# Designing a Minibinder Against HycI

A phenylalanine projected from a helix of the Pyrococcus hydrogenase maturation peptidase HycI, amid a hydrophobic patch rimmed with charges. An 80-residue minibinder was modelled against this site. All structures and binding effects here were predicted, and none was measured experimentally.

Target: MKVVICCIGNELKGDDAFGILVYEMLKGKIRDEALLINCGNVPENYIGKIIDADPDLVILVDAVHFGGKPGELVIVDPEETLGEAFSTHSLPLKVLTKFIRENTRAKVLLLGCQPRNVEFLGVVSEEVKAAAERATNYIVRLLGNYV

Starting binder: SELERRRGRTYSARFKKSELTEEDKKAIKAIAYNLAKWKFGEEALSGYSEDSLNLDFDKPTYQLGILKEPDGEYLDVRVE

The predicted pose of the binder on its target:
């Protein structure tokens, strides 16, 4: 079982740092259980690395506007929209996902967090900080089940 | 070499054109360009740009095609 965790975000845009917070928390908690990638705001730059890892599971970690409360987490298929909701933070994840799926055997999941504010130079909200901790713990548990 | 053999991978994806926004098309170009950089190295793409991916199959490192199917046109992206 090979897992890739692709953390997406922009530390300069408040709660858009969610994926980067999860990256930093996971970096101290996992070793070889998964390939952990800090994609920043350019996940497209890592597409070759992701595909050539030949993963069985790819977890995309990003802030997503889906109409939830700030700090609310969802786990969804990135090619299935949350109704009319779209990510405003990065490259359309459905396109990235399709490239991954058509070149690997991987299942692809988006672990998304509803941001409160994504203003330039904004601070990370307490809700999103708490959500990053919960998301990190979820991923650690998931990796532990695969041993 | 063993390294060259392992990097000889073909990358491909197929998209139904009627379902793509302009942002989706831009993302496809960016991903295809980055796959070519990954596969062949940045120096091999010197003098080429993402915009050249829209034109035809004349790029030596990757290809972008249009396929006609009974249910519509598809954008066929290949980096080989």
């Amino acid at each position: 079982m090979k897992v890739v965790i692709c953390c997406i975000g922009n530390e300069l845009k408040g709660d858009d740092a969610f994926g980067i917070l999860v990256y930093e928390m996971l970096k101290g908690k996992i070793r070889d259980e998964a390939l952990l990638i800090n994609c920043g705001n350019v996940p497209e730059n890592y597409i070759g690395k992701i595909i050539d890892a030949d993963p069985d599971l790819v977890i995309l970690v990003d802030a997503v506007h889906f109409g939830g409360k700030p700090g609310e987490l969802v786990i969804v298929d990135p090619e299935e929209t949350l109704g009319e909701a779209f990510s405003t933070h990065s490259l359309p994840l459905k396109v990235l996902t399709k490239f991954i799926r058509e070149n690997t055997r991987a299942k692809v999941l988006l672990l998304g967090c509803q941001p409160r504010n994504v203003e330039f130079l904004g601070v990370v909200s307490e809700e999103v900080k708490a959500a990053a901790e919960r998301a990190t713990n979820y991923i650690v548990r998931l990796l532990g089940n695969y041993v | 070499s063993e390294l060259e053999r392992r990097r000889g991978r073909t990358y491909s994806a197929r998209f139904k054109k009627s379902e793509l926004t302009e942002e989706d098309k831009k993302a496809i170009k960016a991903i295809a360009y980055n796959l070519a950089k990954w596969k062949f190295g940045e120096e091999a793409l010197s003098g080429y740009s993402e915009d050249s991916l829209n034109l035809d199959f004349d790029k030596p490192t990757y290809q972008l095609g249009i396929l006609k199917e009974p249910d519509g046109e598809y954008l066929d992206v290949r980096v080989e």

That phenylalanine, target F99, met the binder's second helix and its first and fourth strands. Each mutant was made from and compared with the template, the best design up to that point. Mutated positions always belong to the binder.

## I31V/N34Q

I31 touched target I47, V95, L96 and F99, while N34 lay against target E44 and N45. When I31V/N34Q was introduced, predicted binding was essentially unchanged, and the template stayed.

Valine lost target V95 and L96, binder I28 picked up V95, and glutamine hydrogen-bonded to target N45. Gains and losses may have cancelled.

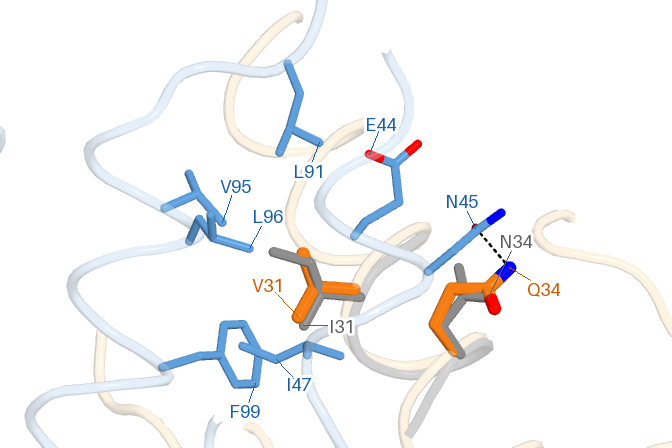
I31V/N34Q near target N45, I47 and F99, with old side chains gray, new ones orange and target residues blue. Throughout, dashed lines are the polar contacts of just the one model drawn; the text follows the consensus of the predictions, so the two can differ.

## T10S/F15D/E23L

F15 rested on target V95, K98 and F99, whereas T10 and E23 only grazed target N103 and P92, respectively. Edited by T10S/F15D/E23L, the binder was predicted to bind far less strongly.

No reliable bound arrangement emerged. Burying aspartate's charge in a hydrophobic patch was a plausible cause, though it was not tested alone.

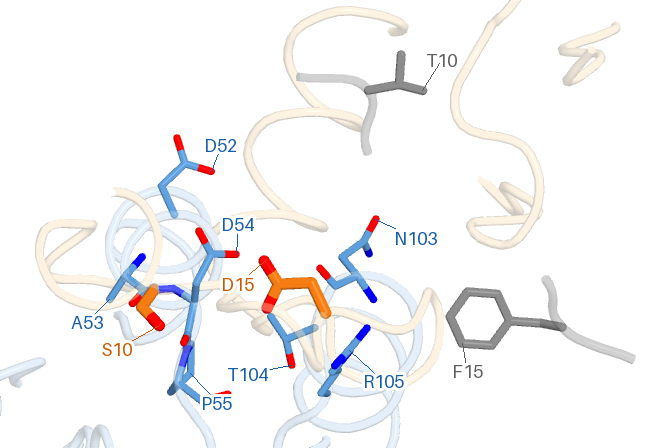
T10S/F15D overlaid on the template's pose, near target D52, D54 and N103.

## F15L/I31L/N34P

F15 and I31 shared target V95 and F99, and N34 bordered target E44 and N45. According to the prediction, F15L/I31L/N34P bound worse than the template.

L31 and P34 preserved their positions' contacts, but L15 retained only target K98. Lost aromatic packing could have hurt, as could proline, which interrupts a helix's backbone hydrogen bonds.

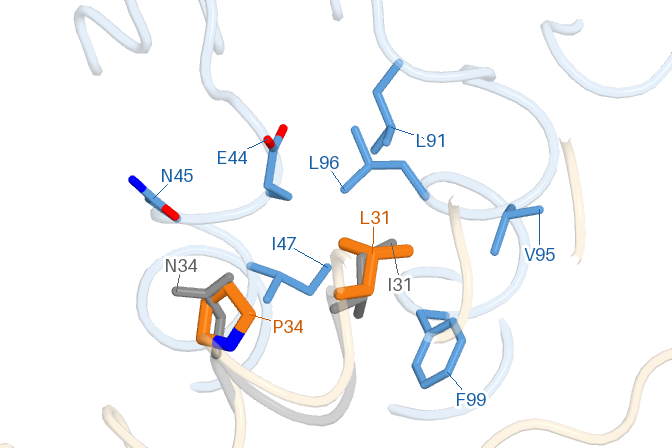
I31L/N34P beside target E44, N45, I47 and F99.

## I31V/F40E

I31 sat on the hydrophobic patch, while F40 had no lasting target contact. Given I31V/F40E, the binder was expected to bind better, and it became the template.

V31 kept target I47 and F99, and E40 stayed off the interface. Binder I28 and A44 reached target V95 and Y46, respectively, and binder E19 gained a backbone hydrogen bond with target K94. The binder may have settled differently, but neither mutation could be credited alone.

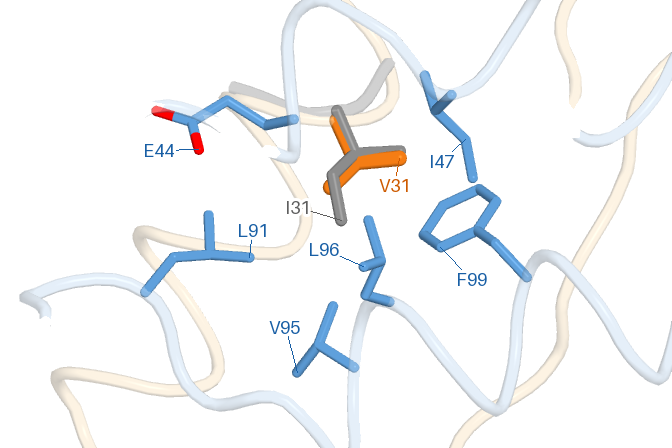
I31V among target I47, V95, L96 and F99.

## N34Q/Q63T/K68F

N34 now touched only target E44, and Q63 and K68 made no consistent contact. When N34Q/Q63T/K68F was introduced, predicted binding improved, and this mutant became the template.

The longer glutamine hydrogen-bonded to target N45, while binder A44 left target Y46. The new bond may have helped, but it had also formed in the neutral I31V/N34Q mutant, so the other mutations could have contributed.

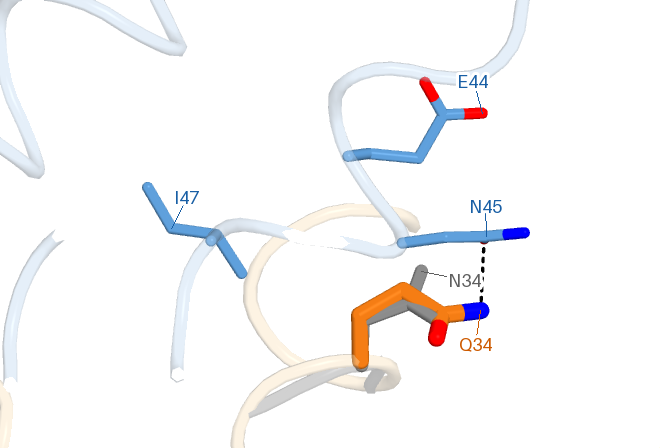
N34Q beside target E44, N45 and I47.

## F15N/A27G

F15 covered target V95, K98 and F99, and A27 nestled against target L91, P92 and V95. With F15N/A27G, the binder was computed to bind much less strongly.

It could not be placed with confidence. Both mutations removed nonpolar surface, and flexible glycine may also have loosened the helix.

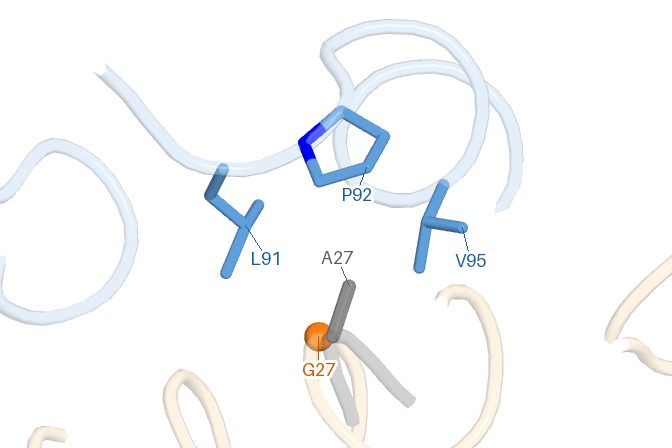
A27G overlaid on the template's pose, near target L91, P92 and V95.

## R9N/W38L

R9 formed salt bridges with target D52 and D54 and hydrogen bonds to the target backbone at I51 and N103. W38 lay across target G48 and K49 and hydrogen-bonded to D52. The prediction had R9N/W38L binding worse than the template.

N9 disengaged, L38 merely brushed the target, and binder Y11 lost target D52. A new salt bridge from binder R6 to D52 apparently could not replace this network.

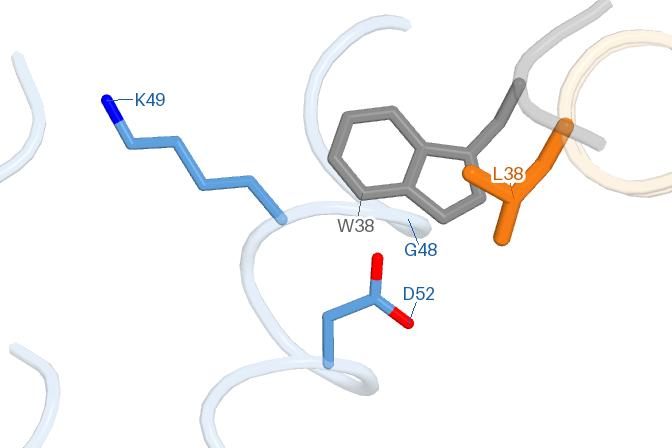
W38L opposite target G48, K49 and D52.

## S12N/F15Y/D24F

S12 made a backbone hydrogen bond with target N103, F15 occupied the hydrophobic patch, and D24 paired with target K94. Given S12N/F15Y/D24F, the binder was expected to bind worse.

N12 and Y15 kept the old contacts, and the tyrosine added a hydrogen bond to target V95's backbone. F24 reached target P92 but gave up the salt bridge. That loss may have mattered, although binder E19 now paired with K94.

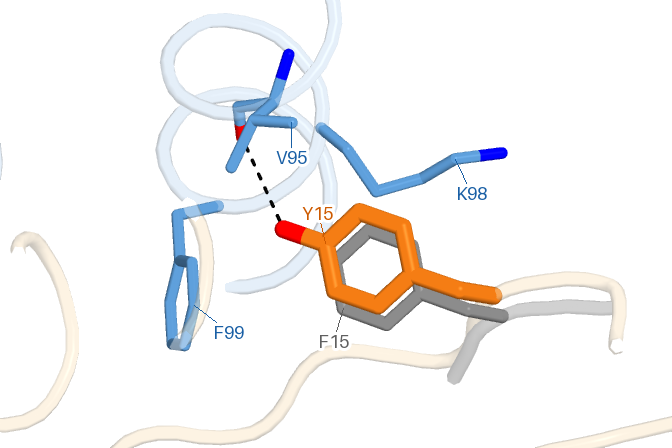
F15Y against target V95, K98 and F99.

## Q34H/L35M

Q34 hydrogen-bonded to target N45, and L35 touched target I47 and F99. Introducing Q34H/L35M weakened predicted binding.

Both replacements kept the same partners, so the contacts did not explain the decline.

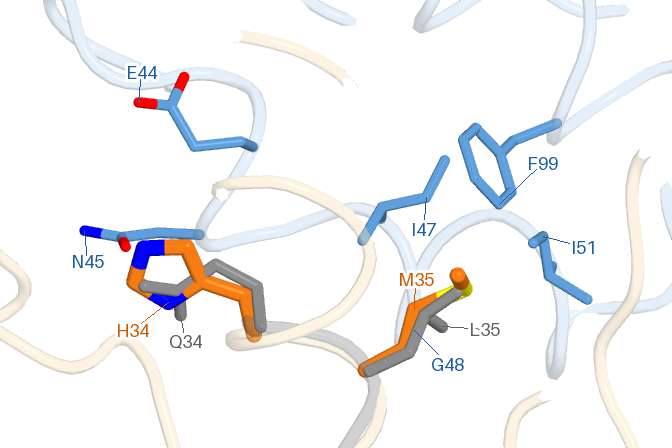
Q34H/L35M near target N45, I47 and F99.

## F15L/W38T

F15 covered target V95, K98 and F99, while W38 spanned target G48, K49 and D52. Edited by F15L/W38T, the binder was predicted to bind less strongly.

L15 scarcely reached target K98, and T38 retained only target G48. The smaller side chains probably could not cover the surface that the rings had.

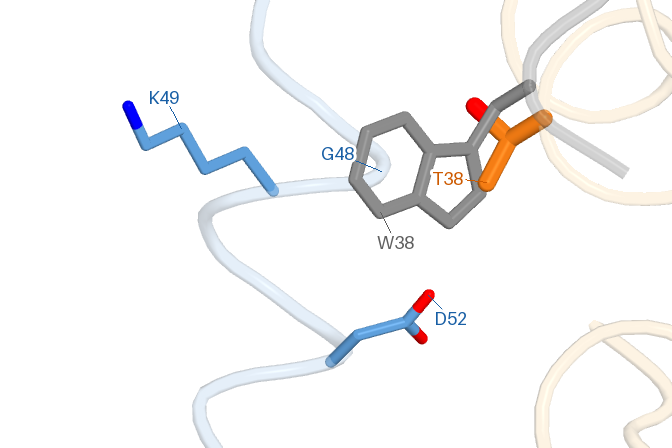
W38T opposite target G48, K49 and D52.

## A13G/Q34L

A13 touched target F99, and Q34 engaged target E44 and N45. According to the prediction, A13G/Q34L bound far worse than the template.

G13 only skimmed target F99 and E102, L34 lost target N45, and binder R9 lost its salt bridge to target D54. Because earlier templates had managed without the N45 hydrogen bond, suspicion fell more on glycine, which removed a methyl group and may have destabilized the strand.

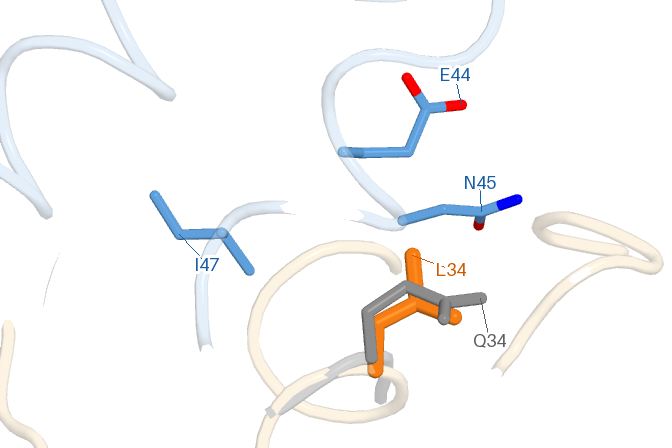
Q34L beside target E44, N45 and I47.

## R14F/D24N/A27G

R14 made a backbone hydrogen bond with target E102, D24 paired with target K94, and A27 met target L91, P92 and V95. Given R14F/D24N/A27G, the binder was expected to bind much worse.

F14's backbone bond shifted to target K98, neutral N24 lost the salt bridge, and G27 made only glancing contact. Binder R9 and Y11 also lost polar interactions, suggesting a disturbance across the interface.

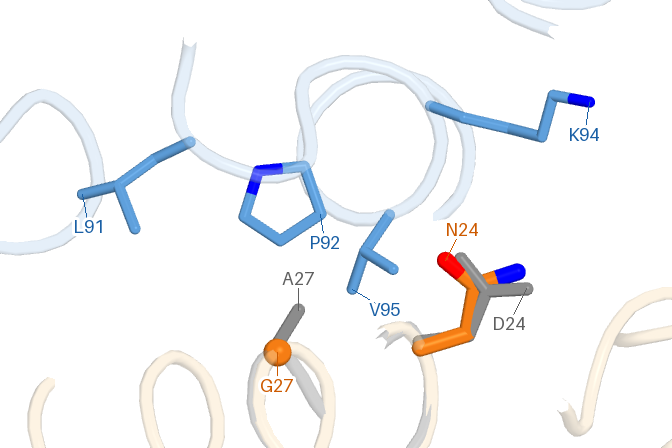
D24N/A27G near target L91, P92, K94 and V95.

## A27I/V31D/Q34R

A27 fitted against target L91, P92 and V95, V31 against I47 and F99, and Q34 against E44 and N45. When A27I/V31D/Q34R was introduced, predicted binding weakened sharply.

The modelled complex was too uncertain to interpret. Aspartate was probably costly to bury, and isoleucine may have crowded alanine's niche.

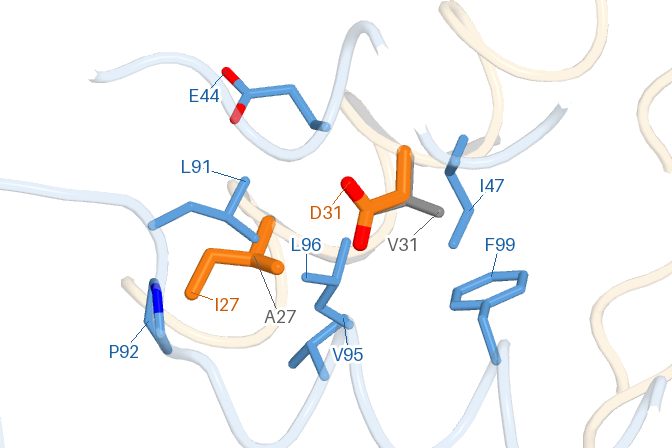
A27I/V31D overlaid on the template's pose, near target I47, P92, V95 and F99.

## G8K/V31I/Q34N

G8 had no persistent contact, V31 touched target I47 and F99, and Q34 hydrogen-bonded to target N45. With G8K/V31I/Q34N, the binder was computed to bind about as strongly, and the template stayed.

K8 remained unengaged, I31 regained target V95 and L96, and N34 lost the hydrogen bond. As with I31V/N34Q, the two pairings at positions 31 and 34 seemed roughly interchangeable.

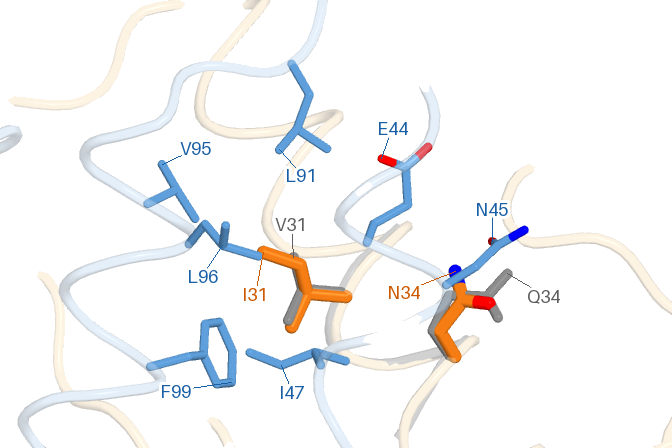
V31I/Q34N near target N45, I47, V95 and F99.

## A13N/F15Y

A13 and F15 both touched target F99 from the same face of their strand. The prediction had A13N/F15Y binding far worse than the template.

No trustworthy placement was found. Since tyrosine had kept its packing in S12N/F15Y/D24F, the larger, polar asparagine at position 13 seemed the likelier problem.

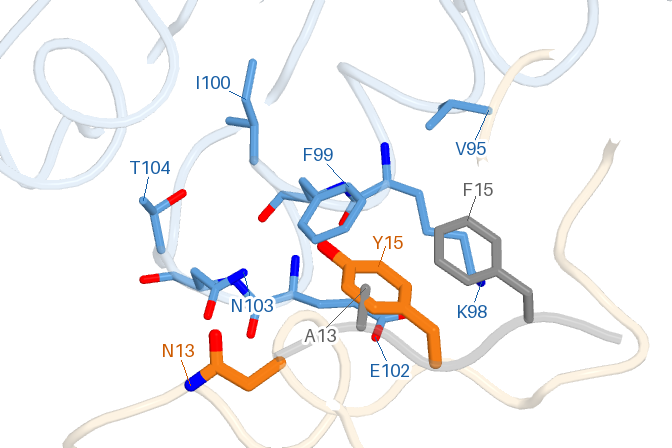
A13N/F15Y overlaid on the template's pose, near target V95, K98, F99 and N103.

## A30T/Q34K/Y48F

A30 grazed target E44 and L91, Q34 hydrogen-bonded to target N45, and Y48 had no stable target partner. Given A30T/Q34K/Y48F, the binder was expected to bind much as before, and the template was kept.

T30 met its neighbors more fully, and K34 preserved the hydrogen bond. This edge appeared to tolerate some polar substitutions.

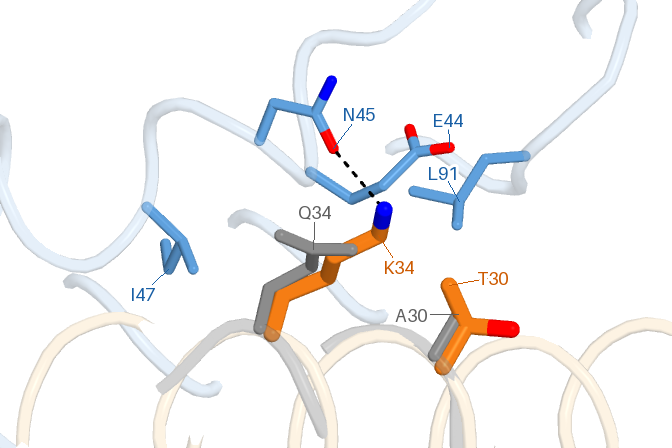
A30T/Q34K beside target E44, N45 and L91.

## R9K/E19N/I28T

R9 bridged target D52 and D54, E19 made a backbone hydrogen bond with target K94, and I28 touched target V95. Introducing R9K/E19N/I28T left predicted binding essentially unchanged, and the mutations were not adopted.

K9 held only target D52, N19 kept the backbone bond, and T28 made faint contact. A positive charge near D52 may have sufficed, and backbone bonds often survive side-chain changes.

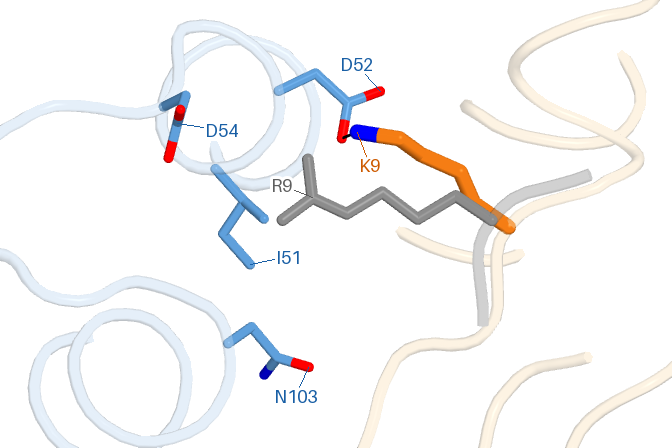
R9K near target I51, D52, D54 and N103.

## What HycI wanted from a binder

The best design carried I31V/N34Q/F40E/Q63T/K68F and was predicted to bind far better than the start. Positions 40, 63 and 68 made no lasting target contact, so any contribution from them remained unexplained.

Final binder: SELERRRGRTYSARFKKSELTEEDKKAIKAVAYQLAKWKEGEEALSGYSEDSLNLDFDKPTYTLGILFEPDGEYLDVRVE

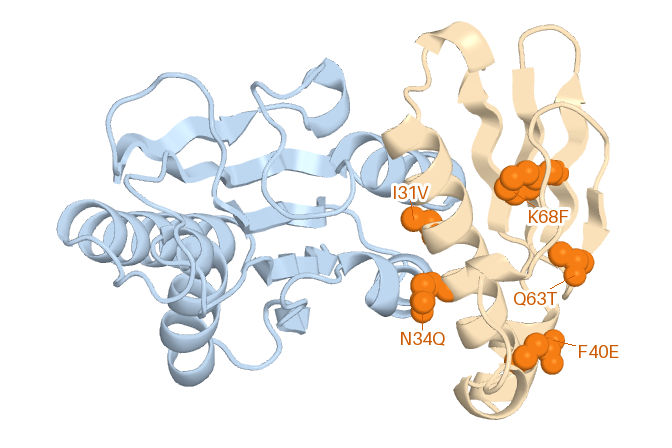
The final complex, with the target pale blue, the binder pale orange and the side chains of I31V/N34Q/F40E/Q63T/K68F as orange spheres.

The predictions favored a closely fitted nonpolar face over target I47, V95 and F99: alanine at binder positions 13 and 27, phenylalanine at 15, valine or isoleucine at 31, and leucine at 35. Around it, they favored binder W38, Y11 and a positive residue at 9 facing target D52, aspartate at 24 facing target K94, and glutamine, asparagine or lysine at 34 beside target E44 and N45. Binder positions 12 and 14 added backbone hydrogen bonds.

The predictions disfavored mutants that put aspartate or asparagine into the nonpolar face, shrank F15 or W38, or placed glycine or proline in the contacting helix or strand. Because every mutant combined several mutations, these preferences for single positions remained inferences.